Side-chain substitutions in a minibinder for LptA

The target is the lipopolysaccharide export system protein LptA from Psychromonas: MKKIKIGLISSALLFSLSAWALESDYVKPIHVSSISQHAKMKNNSITFVDDVLLTQGSIIIKADKLIVTRTAQPNHEQMLAKGNVATFYQTQEDGRPFNAQANSIHYDVAKSKITLTGNAQVKQLDSRINGAKIIYYLNTEELIVMSDKNNEKRVKTVFLPAQFEKNNNKPNSTKEK

The starting design is a 76-residue helical minibinder: SIEEEFDRFLEESDLSEEAKEVFRKAKDEFSEEQLDELRRIFEETRGGRPGVGYLALFLFLYGPDDALMQLLEALQ

A model of the two together, with the target as the first chain:
């Protein structure tokens, strides 16, 4: 019998009870909080510091610093979270937790694209993937892993084991290298 | 109503009168969905914790630029 852990992180309980309310996270409002209430605006950027928390639906980003840059187009914001380390969490569409960490987490809102740089690591279920740079697409849940800054295109699309086990008799054809 | 809930949570918030006035003046610039989101932000700040980061980001993304500048000035 699994006991739901009671705490202020009750989003796991809410999401398990209302899975149908999970429209894609990337279309939901973005909330930011931090211990420091000092926000600094410069040009088209605003910076938050000290134990910064960003949420968007089930997405949780924790960092020491968050820089949000707006563009001339609405909903095309760029968000850069920095920490030692910054962390990313999401409950994916099938209910599985997705955990990642890096020194920098960049979120391109328009492209629904998360880029993890500096000691990047992704963890999901039994899988752990490390790289110098990891790209995660929120809309397709696809990962691209780059293990060396000099070989930024050495790694193709990486499939997590649970996605692969959906076709356990038939691995993807023509995957080379 | 959503406007009545917004007004109630704004006035019950721990914001200074200068900061409240920023939101009173900007109220008509927001959709009902945006007003409900601001109400949630004000609700989260009622416990004495500063919610200024949320408010500043909200005005930065969705509000008029003069409202953000007025908020930042009111907090100095």
């Amino acid at each position: 019998m699994k006991k739901i852990k009671i705490g202020l992180i009750s989003s796991a309980l809410l999401f398990s009870l209302s899975a149908w309310a999970l429209e894609s996270d990337y279309v939901k409002p973005i909330h930011v909080s931090s211990i420091s209430q000092h926000a600094k605006m410069k040009n088209n950027s605003i910076t938050f510091v000290d134990d910064v928390l960003l949420t968007q639906g089930s997405i949780i980003i924790k960092a020491d610093k968050l820089i949000v840059t707006r563009t001339a187009q609405p909903n095309h914001e760029q968000m850069l979270a920095k920490g030692n380390v910054a962390t990313f969490y999401q409950t994916q569409e099938d209910g599985r937790p997705f955990n990642a960490q890096a020194n920098s987490i960049h979120y391109d809102v328009a492209k629904s694209k998360i880029t993890l740089t500096g000691n990047a690591q992704v963890k999901q279920l039994d899988s752990r993937i490390n790289g110098a740079k990891i790209i995660y697409y929120l809309n397709t849940e696809e990962l691209i892993v780059m293990s060396d800054k000099n070989n930024e295109k050495r790694v193709k699309t990486v499939f997590l084991p649970a996605q692969f086990e959906k076709n356990n008799n038939k691995p993807n054809s023509t995957k080379e290298k | 109503s959503i406007e009545e809930e917004f007004d109630r949570f704004l006035e019950e918030s721990d914001l200074s009168e200068e900061a409240k006035e920023v939101f009173r003046k900007a109220k008509d610039e927001f959709s009902e969905e945006q007003l409900d989101e601001l109400r949630r932000i004000f609700e989260e700040t009622r416990g004495g914790r500063p919610g200024v980061g949320y408010l500043a980001l909200f005005l930065f993304l969705y509000g008029p630029d003069d409202a953000l500048m007025q908020l930042l000035e009111a907090l100095q």

The site lies mostly on the target's strands. It includes a stretch from Ile30 to Ala39, the helical residue Met41, and a hydrophobic patch around Ile46, Phe48 and Val68, with Arg70 and Glu77 nearby. The binder meets it with helices 3, 4 and 5. Every structure here, and every gain, loss or tie, is a computational estimate rather than a measurement. Each step makes substitutions in the binder and compares the variant with the template, meaning the best design so far.

1. What do R39E and E44D, both in helix 3, do to the starting design? Result: the variant is a poorer predicted binder. Neither Arg39 nor Glu44 has a stable contact with the target, yet the variant cannot be placed on it with confidence. The contacts offer no explanation, and the two effects cannot be separated. The starting design remains the template.

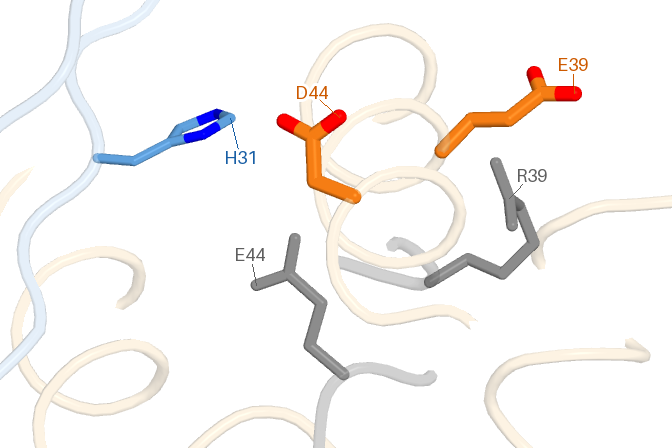
R39E and E44D near target His31, with the variant laid onto the earlier pose; old side chains are gray, new ones orange and target residues blue. Throughout, dashed lines are the polar contacts of just the one model drawn; the discussion ignores those that don't recur across predictions.

2. How does the design respond to E32D in helix 3 with Y54S in helix 4? Result: the pair is predicted to strengthen binding and enters the template. Binder position 32 makes no lasting contact either way. Tyr54 lies against target His31, Val32 and Ser33, with a main-chain hydrogen bond to Val32. In a shifted pose, Ser54 gives up that packing but keeps the bond and adds another from its hydroxyl to the Val32 backbone. A polar group may suit this exposed strand edge, though this step alone cannot assign the credit.

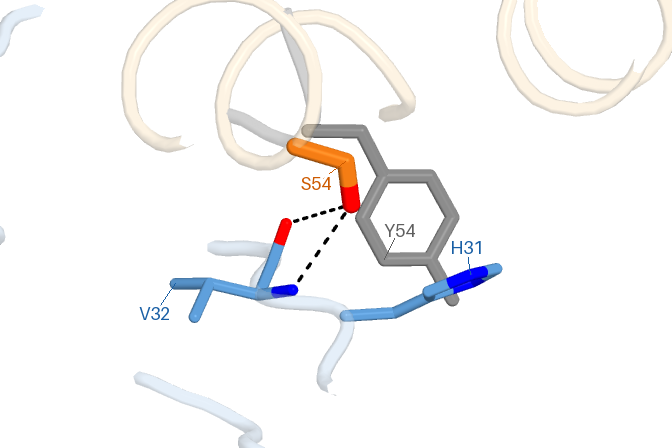
Y54S beside target His31 and Val32, with the old binder laid onto the new pose.

3. What follows from L57A in helix 4? Result: a predicted loss, so Leu57 stays. The leucine rests on target Val32 and Val68, whereas the alanine variant has no reliable pose. A methyl group is probably too short to cover this hydrophobic surface.

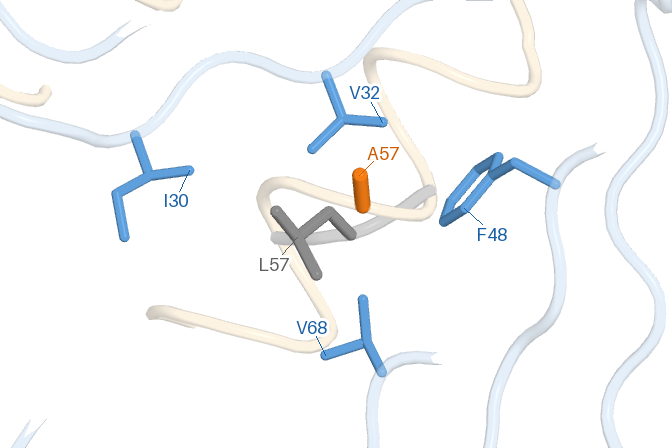
L57A with target Ile30, Val32, Phe48 and Val68.

4. How do L61I in helix 4 and L68M in helix 5 fare together? Result: predicted binding is essentially unchanged, and neither is kept. Ile61 retains leucine's contact with target Glu77 and adds Pro74, while Met68 keeps target Ile46 but leaves Met41. As the pose moves, helix 3 gains packing on target Pro29 and His31, and binder Glu37 loses its hydrogen bond to His31. These exchanges may roughly cancel.

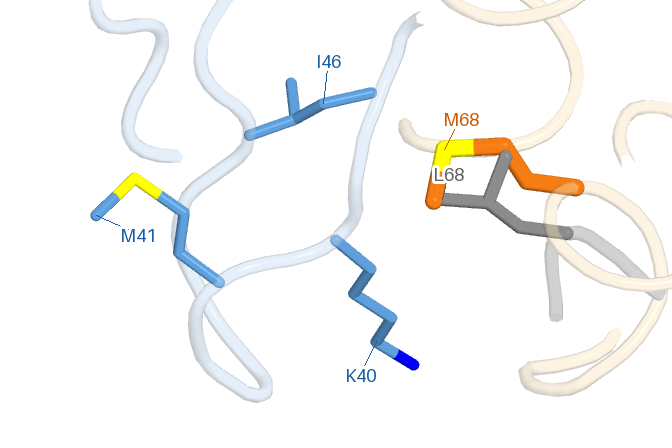
L68M with target Lys40, Met41 and Ile46.

5. What does L68F do? Result: it is expected to hurt, and the template keeps Leu68. Both side chains contact target Met41 and Ile46, but with phenylalanine the pose shifts. Binder Ile41 reaches target His31, binder Leu72 reaches Met41, and the Glu37 hydrogen bond disappears. The neutral step 4 also lost that bond, so a poorer fit of the rigid ring is a more plausible cause.

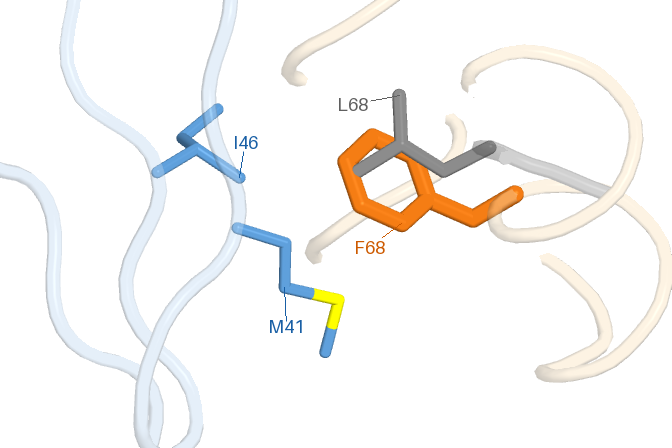
L68F with target Met41 and Ile46.

6. What is the effect of V52N in helix 4? Result: the variant is a better predicted binder and becomes the template. Valine and asparagine each only graze target Gln37. Elsewhere, binder Asp65 gains contact with target Met41, and Glu37 loses its bond to His31. An amide may suit a largely exposed position, but the contacts do not clearly account for the gain.

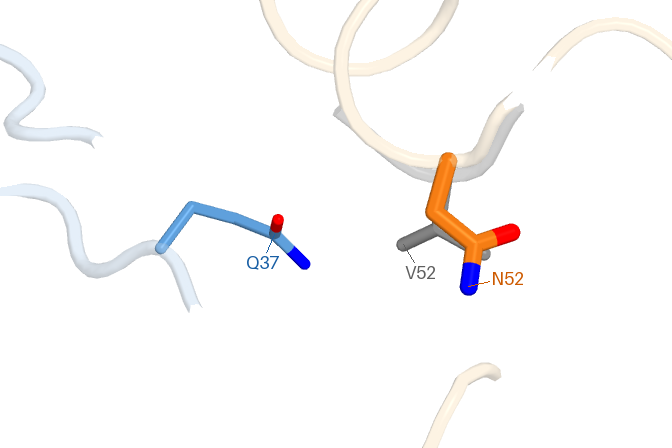
V52N beside target Gln37.

7. How does D65L in helix 5 compare with the template? Result: a large predicted loss, and Asp65 is retained. The aspartate forms a salt bridge with target Arg70 and lies against Met41. Leucine cannot pair with the arginine and only brushes the methionine. It appears to sacrifice a charge pair without earning hydrophobic packing in return.

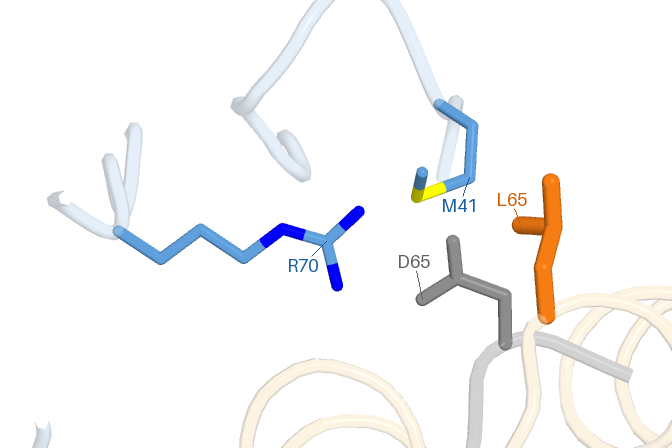
D65L with target Met41 and Arg70.

8. What happens with S54Y, which restores the original residue? Result: it is predicted to weaken binding, so Ser54 stays. Tyrosine keeps the main-chain bond to target Val32 and leans on His31, while binder Leu57 gains target Phe48. The serine hydroxyl's bond to the Val32 backbone is gone, however. A side-chain hydrogen bond seems worth more here than ring packing, which suggests that Y54S contributed to the gain in step 2.

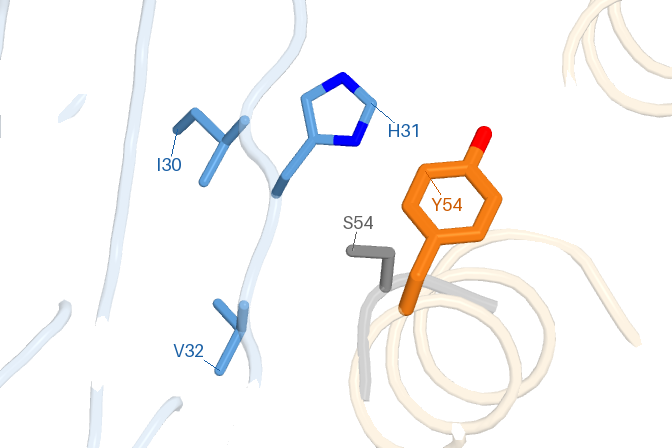
S54Y with target Ile30, His31 and Val32.

9. How does L61Y affect the design? Result: this is a poorer predicted binder, and it is set aside. Tyrosine contacts target Glu77 just as leucine does, but the pose changes, bringing binder Leu57 onto target Phe48 and Leu72 onto Gln37. The ring may force a less favorable seating, although the contacts show no clear defect.

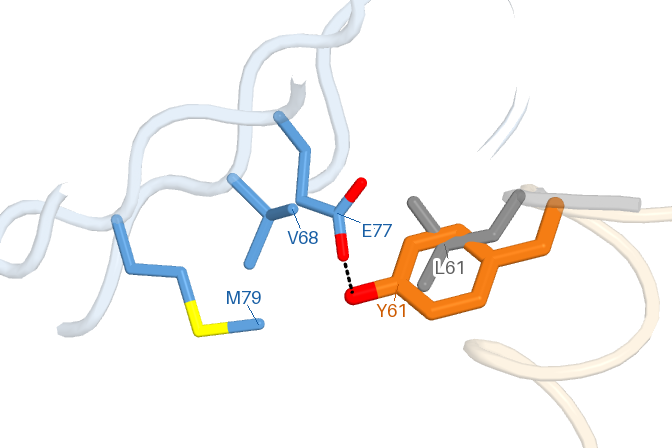
L61Y with target Val68, Glu77 and Met79.

10. What does L61K do at the same position? Result: predicted binding stays about level, and Leu61 remains. Lysine makes only glancing contact with target Glu77 and forms no salt bridge, despite the opposite charges. Since leucine's packing can be surrendered at no evident cost, it probably contributes little.

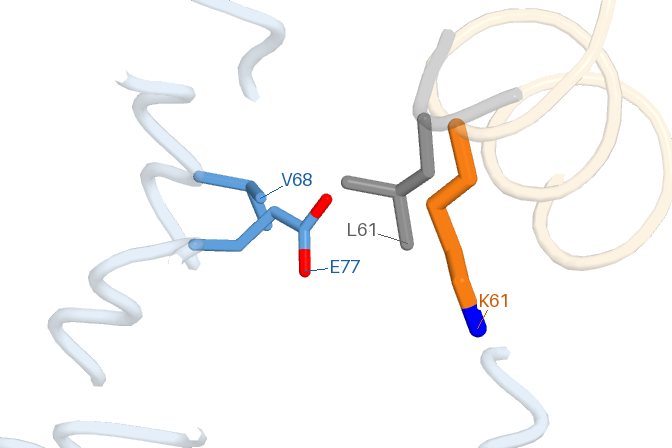
L61K with target Val68 and Glu77.

11. What comes of P50E in helix 4? Result: a large predicted gain, and Glu50 joins the template. Proline has no persistent target contact, and glutamate only skims target Val32 and Ser33, so direct contacts do not explain the size of the effect. Replacing proline frees the backbone and supplies an amide hydrogen, which might help this part of the binder settle against the target.

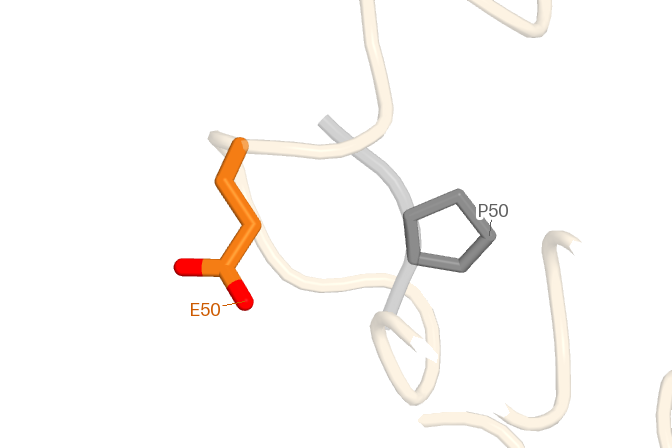
P50E, with the old binder laid onto the new pose and no target residue close enough to be drawn.

12. How does the binder respond to F60K in helix 4? Result: it is predicted to weaken binding sharply, so Phe60 stays. The phenylalanine nestles among target Asn44, Ser45, Ile46, Val68 and Arg70, and its backbone hydrogen-bonds to Arg70. With lysine, no dependable pose emerges. Losing the ring and bringing a positive charge into a partly hydrophobic pocket beside an arginine are both likely to be costly.

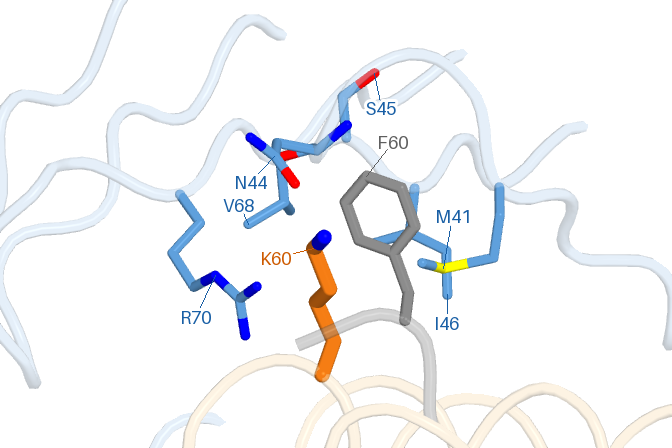
F60K with target Met41, Asn44, Ser45, Ile46, Val68 and Arg70.

13. What is the combined effect of E37A in helix 3 and L68I? Result: the pair is expected to hurt, and both are dropped. In the current template, Glu37 touches target Pro29 and again hydrogen-bonds to His31. Alanine does neither, although binder Ser54 picks up a bond to His31. Ile68 contacts target Met41 as leucine does. The lost glutamate contacts could be responsible, but so could isoleucine's lower helix propensity.

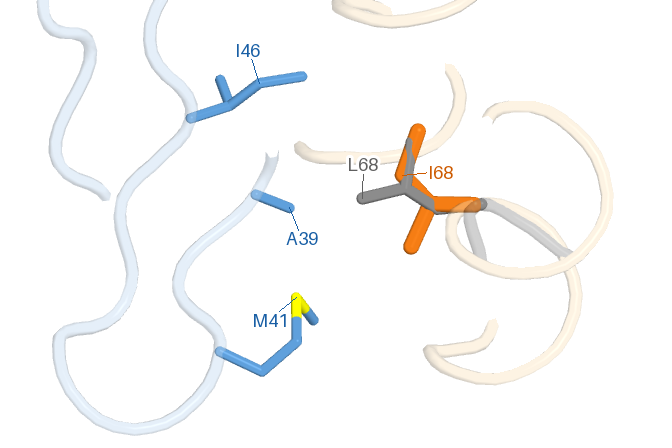
L68I with target Ala39, Met41 and Ile46.

14. What do S54Y and L61F do together? Result: the variant is a much poorer predicted binder, leaving the template as it is. Tyr54 preserves the His31 packing and the main-chain bond to target Val32 but lacks serine's extra bond. Phe61 adds target Val68 to the Glu77 contact, and binder Glu37 loses target Pro29. The outcome agrees with steps 8 and 9, where a ring at either position was unfavorable, but each substitution's share is unknown.

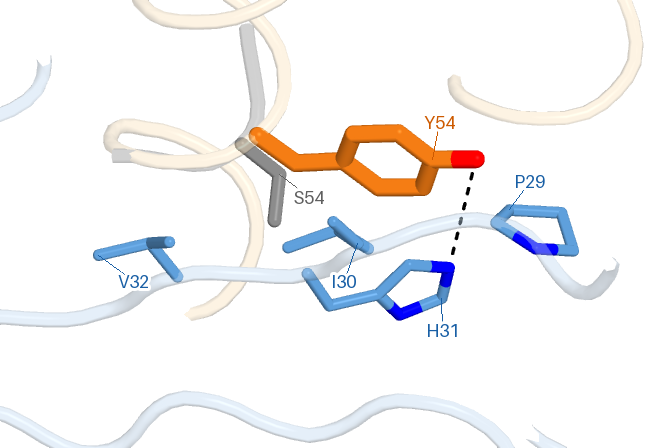
S54Y with target Pro29, Ile30, His31 and Val32.

15. How does L57Y with F60M compare? Result: predicted binding weakens greatly, and neither is carried forward. Tyr57 keeps leucine's contacts with target Ile30 and Val68, loses Phe48, reaches Met79 and hydrogen-bonds to Glu77. Met60 holds most of phenylalanine's contacts, apart from Asn44. Meanwhile binder Asp65 loses both Met41 and its salt bridge to target Arg70. That disruption may matter, given step 7, though it cannot be traced to either substitution alone.

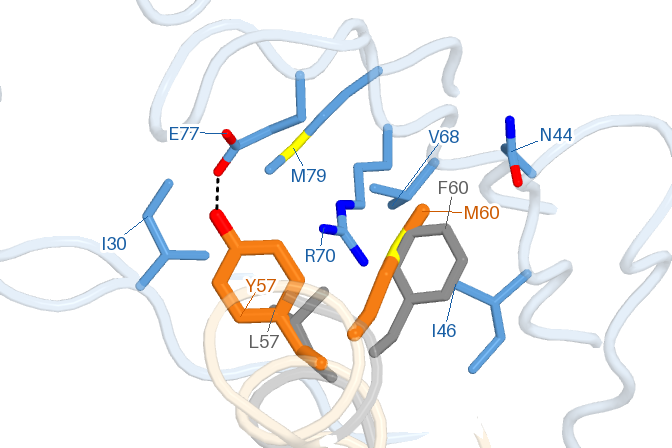
L57Y and F60M with target Ile30, Asn44, Ile46, Val68, Arg70, Glu77 and Met79.

16. What follows from S54R with L75I in helix 5? Result: the pair is expected to help and becomes part of the template. Arg54 keeps the main-chain bond to target Val32 and the packing on His31, and trades serine's side-chain bond to Val32 for one to His31. Ile75 settles against target Gln37, which leucine scarcely reaches. Binder Arg49 also gains a salt bridge with target Asp51, and Leu57 gains Val32, while Glu37 loses Pro29. Either substitution could drive the gain, but position 54 evidently has room for a long side chain.

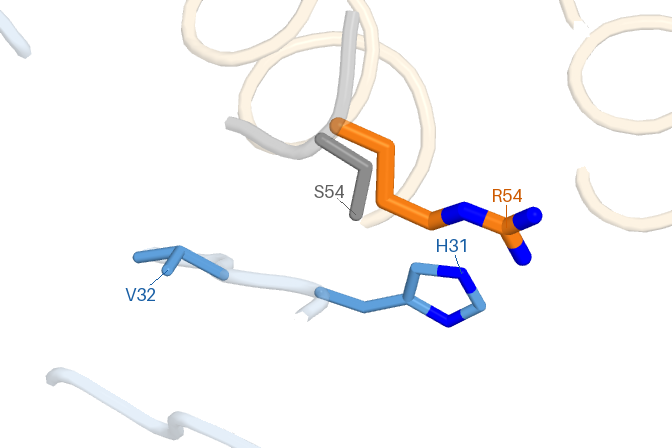
S54R with target His31 and Val32.

17. What do A56F and F60L, both in helix 4, do? Result: a large predicted loss, so both are discarded. Ala56 lightly touches target Ile46 and Phe48, whereas Phe56 presses on both and on Ala39. Leu60 keeps the backbone bond to target Arg70 but loses Ser45. Binder Arg49 and Asn52 gain contacts with target Gln37, and Leu68 with Ile46. However, the Arg49 salt bridge to Asp51 goes, as does the packing of Leu57 on Val32 and Asp65 on Met41. The new ring may crowd the interface, leucine may underfill the pocket, or both.

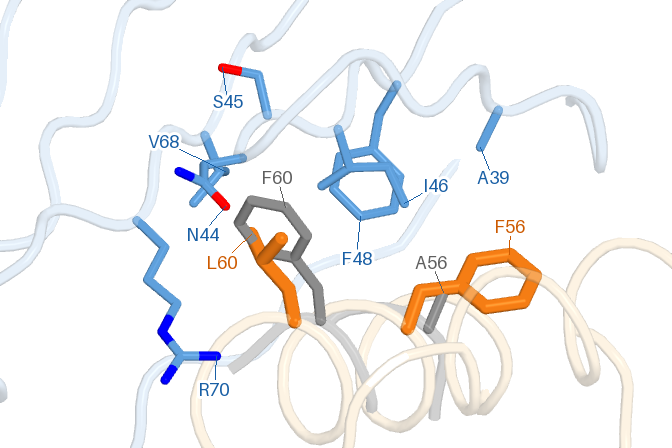
A56F and F60L with target Ala39, Asn44, Ser45, Ile46, Phe48, Val68 and Arg70.

The best design overall comes from step 16. It differs from the start by E32D, P50E, V52N, Y54R and L75I, and is a much better predicted binder with a confidently modelled interface.

Its sequence is: SIEEEFDRFLEESDLSEEAKEVFRKAKDEFSDEQLDELRRIFEETRGGREGNGRLALFLFLYGPDDALMQLLEAIQ

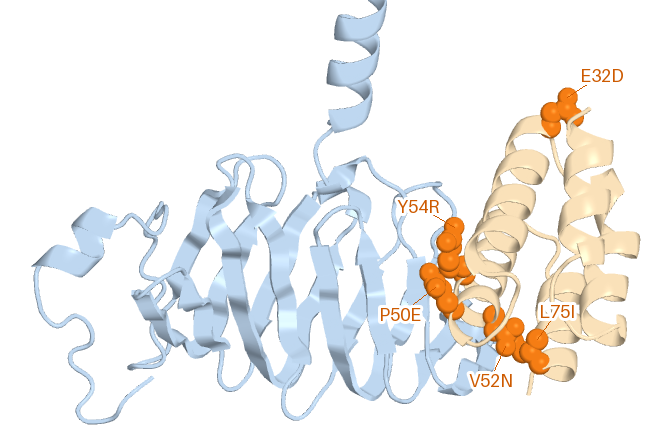
The final complex, with the target pale blue, the binder pale orange and the side chains that differ from the start as orange spheres.

For this target, the predictions favor a hydrophobic center on binder helix 4. Leu57 covers target Ile30, Val32, Phe48 and Val68, while Phe60 fills the pocket beside Ile46 and Arg70. Helix 5 supplies an acid, Asp65, for target Arg70, together with aliphatic packing: Leu68 and Met69 on target Met41, Leu72 along Gln37 to Ala39, and Ile75 on Gln37.

At the target's strand edge, the favored designs bond the backbone of binder position 54 to Val32 and add a side-chain hydrogen bond, from serine to Val32 or from arginine to His31. Nearby, they prefer glutamate to proline at 50 and asparagine to valine at 52, and in the best design binder Arg49 pairs with target Asp51. Position 61 is more permissive, accepting leucine or lysine.

The predictions argue against alanine at binder position 57, lysine at 60, replacing the acid at 65 with leucine, and aromatic rings at 54, 61 or 68. They also disfavor exchanging Phe60 for methionine or leucine while placing a ring at 57 or 56, respectively, although those changes were tested only in pairs.